Side-chain replacements in a nanobody against a helix-turn-helix regulator

The target is a helix-turn-helix transcriptional regulator from Actinomycetes.

Target sequence: MTDQTREPAPRERRLPPRAAPNAGLPDWPHGTSDDPAAEKVRRLAVRLAEVMAERGLSARAAAKLAGIGIGTVQVIQHGDRWPDTRAVARLEVALDTALWPGHPPTD

Starting nanobody, numbered sequentially along the chain: QVQLVESGGGLVQAGDSLRLSCAASGRISSFFIMAWFRQAPGKEREFVAAIIISIDYEYYADSVRGRFTISKDNAKNTVNLRMNSLKSEDTAIYYCAAKKSRRGIRLARLDSYAYWGQGTQVTVSS

Predicted starting complex, target first:
Amino acid sequence: MTDQTREPAPRERRLPPRAAPNAGLPDWPHGTSDDPAAEKVRRLAVRLAEVMAERGLSARAAAKLAGIGIGTVQVIQHGDRWPDTRAVARLEVALDTALWPGHPPTD
Amino acid sequence: QVQLVESGGGLVQAGDSLRLSCAASGRISSFFIMAWFRQAPGKEREFVAAIIISIDYEYYADSVRGRFTISKDNAKNTVNLRMNSLKSEDTAIYYCAAKKSRRGIRLARLDSYAYWGQGTQVTVSS
Repeated sequence: MTDQTREPAPRERRLPPRAAPNAGLPDWPHGTSDDPAAEKVRRLAVRLAEVMAERGLSARAAAKLAGIGIGTVQVIQHGDRWPDTRAVARLEVALDTALWPGHPPTD
Repeated sequence: QVQLVESGGGLVQAGDSLRLSCAASGRISSFFIMAWFRQAPGKEREFVAAIIISIDYEYYADSVRGRFTISKDNAKNTVNLRMNSLKSEDTAIYYCAAKKSRRGIRLARLDSYAYWGQGTQVTVSS
């Protein structure tokens, strides 16, 4: 279980910073992510963009309807941070539609 | 019973401005979306502009963007359409429409709106 204490032990390697959902996807949200969690966020971003375009809603309007900050919507649009689940839930309720992709995915 | 009544239509010359008003029998804050549609002779009723009341979000058909302004006036309990730089192509009956339900946000679709006024004629002559 525990490895043997070493002297001097190699110092514990610091894990690389956690990559954003858009890592490796320069044209977010287009393409496909190799990371399964990032791929879920990418599908969320695609779906949100489709709903907003269909309804004629700006990011500002969607944010106001959902009671969240515009930056929270932009996180999904740009993929530069991981969105929080409350924000996604509020968007789904306000827009009255599913946004988070199901599992297993359906195309 | 909800009633919507349009006013402000009339005969104007091309290049003129006109302001339409839509009065509601109940408070406009009770609606989710209010909109203007228009119908020219021989054509289908088409979307002009909408406002999401609670957030003052305005949405326009491409043909009127930059020329028309939709706004609400809480004091007068109206939704208004200011129409600038009118063209003969703007000649139509203009209808006020409203939606109370928070479900199904389709700003430009006729079937999104449950409440309709009787319309007001706008005629633009050259």

All structures and binding outcomes here are computed predictions, not measurements.

The first variant changes the binder's Tyr57 to Asn. This CDR2 tyrosine hydrogen-bonds to the target's backbone at Gly56 and Ser58 and rests against Gly56, Leu57 and Ala61. The replacement is expected to lower affinity, so the starting design remains the baseline. No reliable pose emerges; asparagine can form hydrogen bonds, but probably lacks the ring's reach and packing surface.

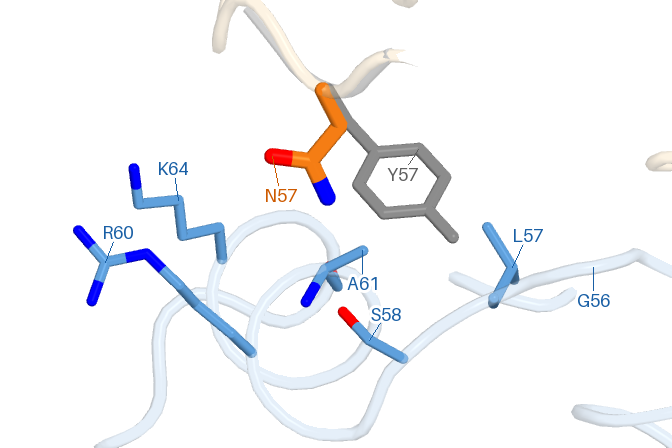
Tyr57 to Asn, overlaid on the baseline pose near target Gly56, Leu57 and Ser58, with the old side chain gray, the new one orange and target residues blue. The close-ups each come from a single predicted structure, whose polar contacts are dashed; the discussion ignores those that don't recur across predictions.

In CDR3, Arg106 to Ile replaces a residue that forms a salt bridge with the target's Glu54 but also lies near its Arg55. This likely makes a tighter binder, and the variant becomes the baseline. Ile106 only grazes those two residues, while the binder's Tyr57 gains packing against target Ser58. Relieving repulsion between the arginines may outweigh losing the salt bridge.

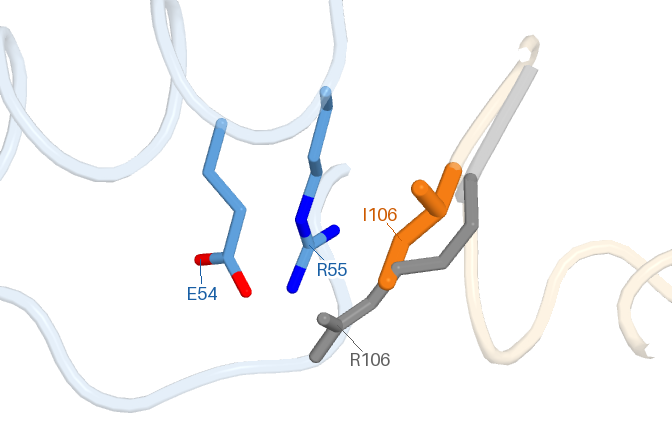
Arg106 to Ile, beside target Glu54 and Arg55.

Tyr57 to His alters the binder's ring that lies along target Gly56, Leu57, Ser58 and Ala61. Binding drops sharply, per the model, and Tyr57 stays. The variant has no dependable pose. A smaller, more polar ring presumably cannot reproduce tyrosine's combination of packing and backbone hydrogen bonds.

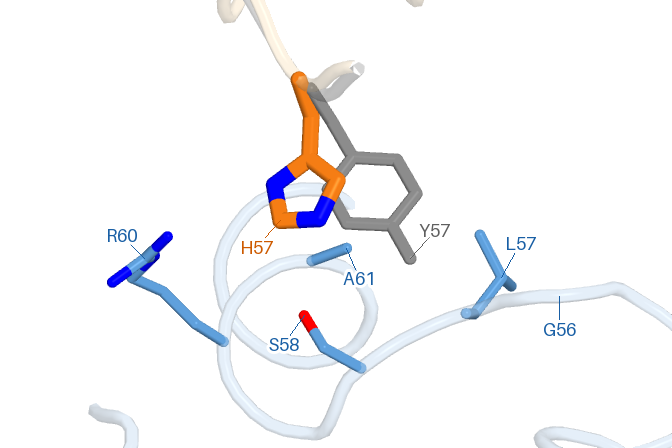
Tyr57 to His, overlaid on the baseline pose near target Gly56, Leu57, Ser58 and Ala61.

Arg102 to His changes a CDR3 residue that only brushes the target's Leu65 and Ala94. Swapped into the baseline, it severely impairs predicted binding and is set aside. The model cannot place this variant with confidence, and arginine's faint contacts do not explain so large a loss.

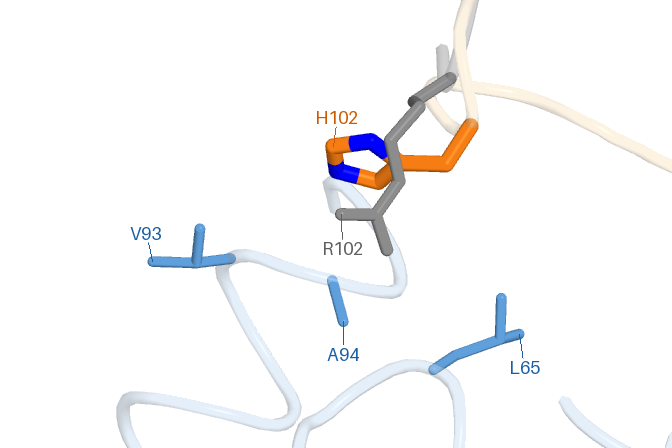
Arg102 to His, near target Leu65, Val93 and Ala94.

With Tyr57 to Val, the binder's contact with target Gly56 through Ser58 and Ala61 is tested again. The prediction is much worse binding, so the baseline stands. No trustworthy pose results. Valine is short and has no side-chain hydrogen-bonding group, so it probably fills neither of tyrosine's roles.

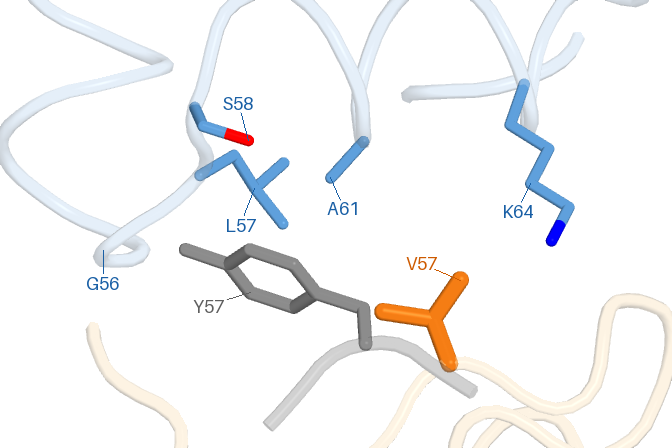
Tyr57 to Val, near target Gly56, Leu57, Ser58 and Ala61.

Ile106 to Pro replaces the binder residue that lightly touches target Glu54 and Arg55. It is expected to lower affinity greatly and is not kept. The pose becomes uncertain. With so little side-chain contact to lose, the likelier cause is that proline restricts the backbone and removes its amide hydrogen, disturbing CDR3.

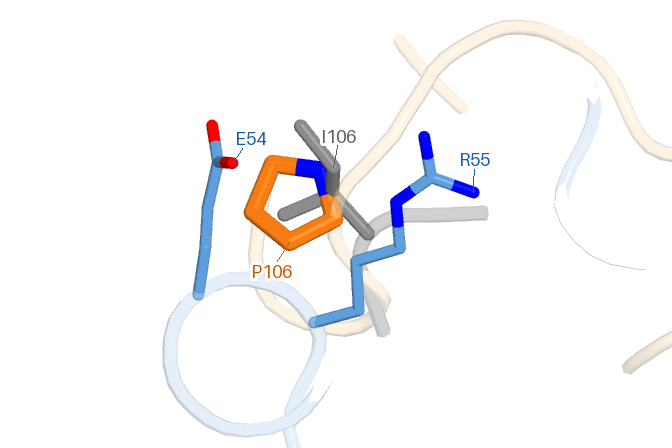
Ile106 to Pro, overlaid on the baseline pose beside target Glu54 and Arg55.

Ile52 to Tyr enlarges a CDR2 side chain that sits against the target's Leu65. This likely makes the binder tighter, and it joins Ile106 in the baseline. Tyr52 leaves Leu65, packs against target Leu57 and hydrogen-bonds to the backbone of target Arg55. Further hydrogen bonds link the binder's Ile55 backbone to target Lys64, its Arg102 backbone to target Arg55, and its Arg102 side chain to the target's Ala94 backbone. A longer side chain with a polar tip seems to help seat both loops.

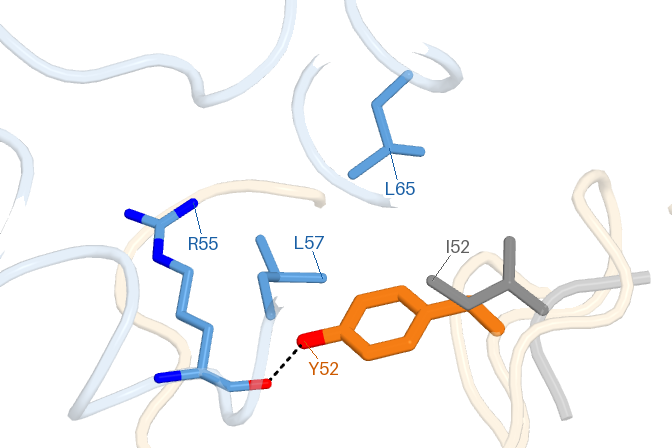
Ile52 to Tyr, among target Arg55, Leu57 and Leu65.

Ile55 to Asp changes a CDR2 residue that packs against Ala61, Lys64 and Leu65 on a target helix and makes that backbone bond to Lys64. In the model, binding falls steeply, and Ile55 is retained. No convincing pose is found. Despite the nearby lysine, this patch is largely nonpolar, and burying a carboxylate there is probably costly.

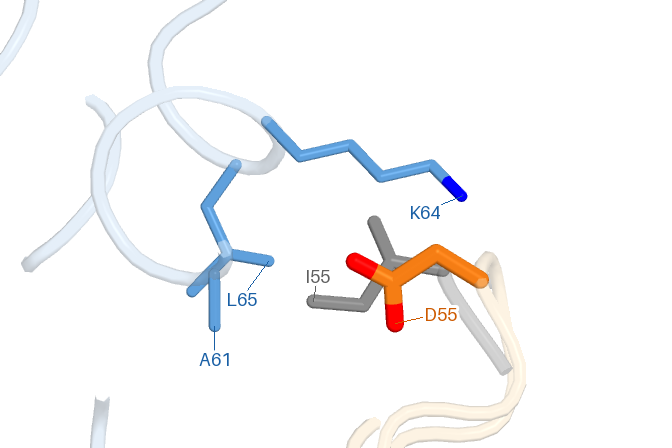
Ile55 to Asp, overlaid on the baseline pose near target Ala61, Lys64 and Leu65.

Ile106 to Thr shrinks a binder side chain that by now rests on target Glu54. The change does not appreciably alter predicted binding, and the baseline keeps isoleucine. Thr106 hardly reaches Glu54, suggesting that this packing matters little and that the earlier gain came mainly from removing arginine.

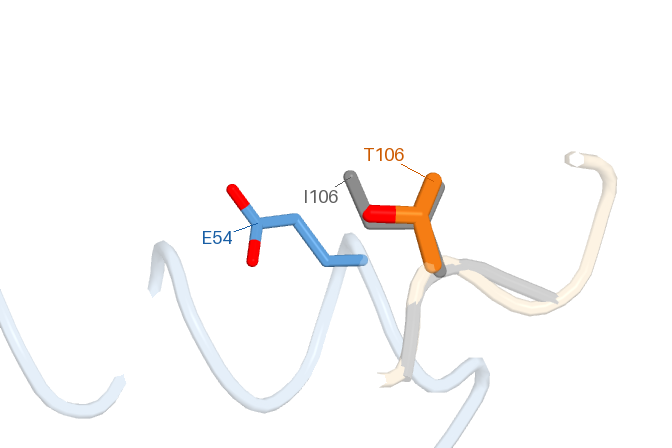
Ile106 to Thr, beside target Glu54.

Tyr57 to Phe removes just the hydroxyl with which the binder hydrogen-bonds to the target's Gly56 and Ser58 backbone. This variant is predicted to bind worse, so tyrosine stays. The ring still packs against target Leu57, Ser58 and Ala61, but both bonds and the Gly56 contact disappear, as does the bond from binder Ile55 to target Lys64. The ring apparently preserves the pose, while the hydroxyl secures it.

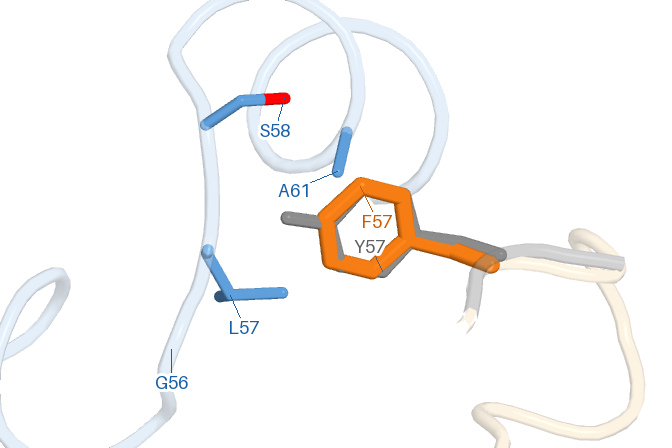
Tyr57 to Phe, near target Gly56, Leu57, Ser58 and Ala61.

Tyr59 to Phe makes the same replacement at a CDR2 residue that lies against target Gly56. It is expected to leave affinity intact, and the baseline is unchanged. Phe59 keeps the contact. Here the hydroxyl has no hydrogen bond to the target, which probably makes it dispensable.

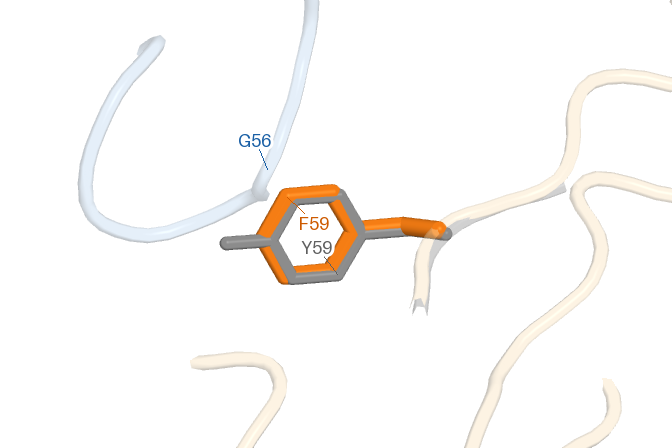
Tyr59 to Phe, beside target Gly56.

Ile105 to Phe puts a ring at a CDR3 position that packs against target Arg55. The result is likely a tighter binder, and Phe105 is carried forward. It meets the same arginine, while the binder's Tyr52 gains contact with target Leu65. An aromatic face can lie favorably against arginine's flat, charged end, which may account for the gain.

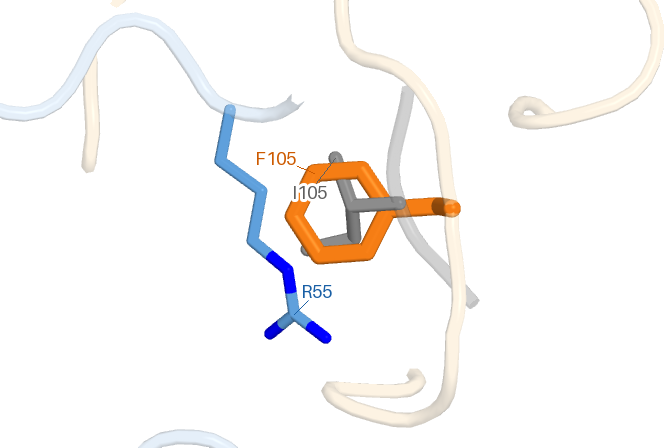
Ile105 to Phe, beside target Arg55.

Arg102 to Asp reverses the charge of a binder residue now hydrogen-bonded to target Arg55 and Ala94. Modelled binding drops, and arginine remains. Asp102 loses both bonds and sits near the target's Asp96, whose packing and salt bridge with binder Arg103 also vanish. Repulsion probably contributes, but histidine fared badly too, so arginine's length and positive charge may both matter.

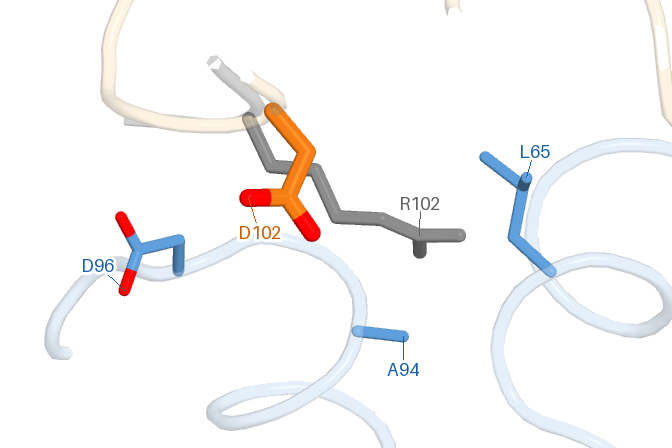
Arg102 to Asp, near target Leu65, Ala94 and Asp96.

Leu107 to Ile alters a CDR3 residue that packs against target Arg55 and shares a backbone-to-backbone hydrogen bond with target Glu54. Predicted binding is essentially unaltered, and Leu107 stays. Both contacts survive, plausibly because the two side chains are similarly sized and nonpolar, and the bond involves only main-chain atoms.

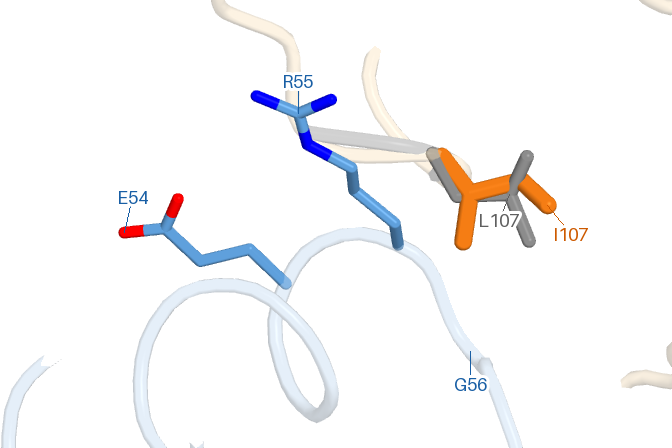
Leu107 to Ile, near target Glu54, Arg55 and Gly56.

Ile55 to Trp adds bulk where the binder meets target Ala61, Lys64 and Leu65. The model has this variant binding far worse, and it is set aside. Trp55 touches Lys64 and Leu65 but not Ala61. The binder also loses the packing of its Phe32 on target Leu65 and its Tyr57 on target Ser58, plus the bond from its Arg102 backbone to target Arg55. The large ring probably pushes the surfaces out of alignment.

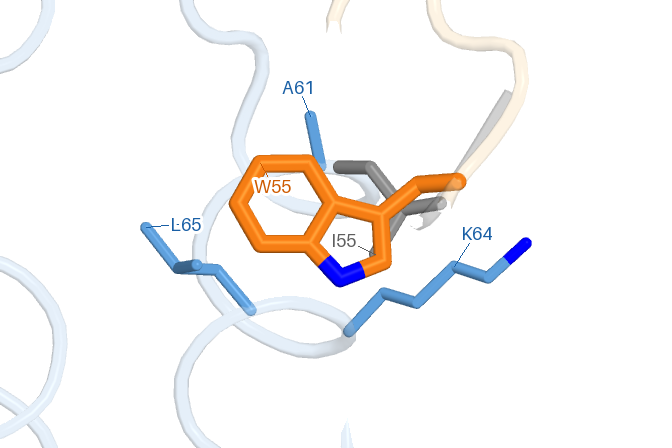
Ile55 to Trp, near target Ala61, Lys64 and Leu65.

Tyr59 to Phe, at the binder's contact with target Gly56, is tried again with Phe105 in place. It is expected to leave affinity about the same, and Tyr59 is retained. The Gly56 contact persists, again suggesting that the ring is enough.

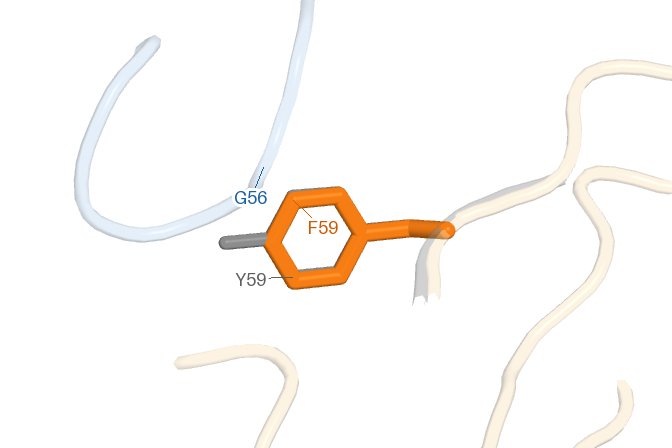
Tyr59 to Phe in the Phe105 baseline, beside target Gly56.

The best design combines Arg106 to Ile, Ile52 to Tyr and Ile105 to Phe. It has a confidently modelled interface and is predicted to bind far better than the starting nanobody.

Final sequence: QVQLVESGGGLVQAGDSLRLSCAASGRISSFFIMAWFRQAPGKEREFVAAIYISIDYEYYADSVRGRFTISKDNAKNTVNLRMNSLKSEDTAIYYCAAKKSRRGFILARLDSYAYWGQGTQVTVSS

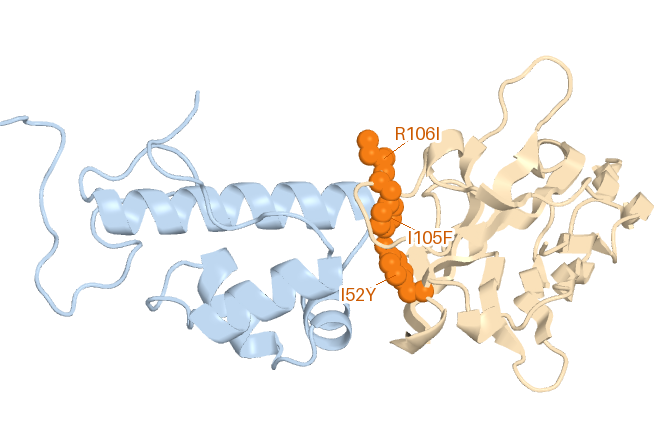
The final complex, with the target pale blue, the binder pale orange and the side chains that differ from the start as orange spheres.

For this target, the predictions favor tyrosines at binder positions 52 and 57, where they both pack and hydrogen-bond to the target's backbone around its Gly56 loop. The target's Ala61, Lys64 and Leu65 patch suits a medium-sized nonpolar residue such as the binder's Ile55, with Phe32 of CDR1 alongside. In CDR3, they favor an aromatic ring at 105 against target Arg55, and arginines at 102 and 103 facing target Ala94 and Asp96, although 103 is never varied. There is more latitude at binder positions 59 (tyrosine or phenylalanine), 106 (isoleucine or threonine) and 107 (leucine or isoleucine).

The predictions argue against shrinking the binder's Tyr57 or removing its hydroxyl, against negative charge or great bulk at binder position 55, against histidine or aspartate at 102, and against proline or arginine at 106.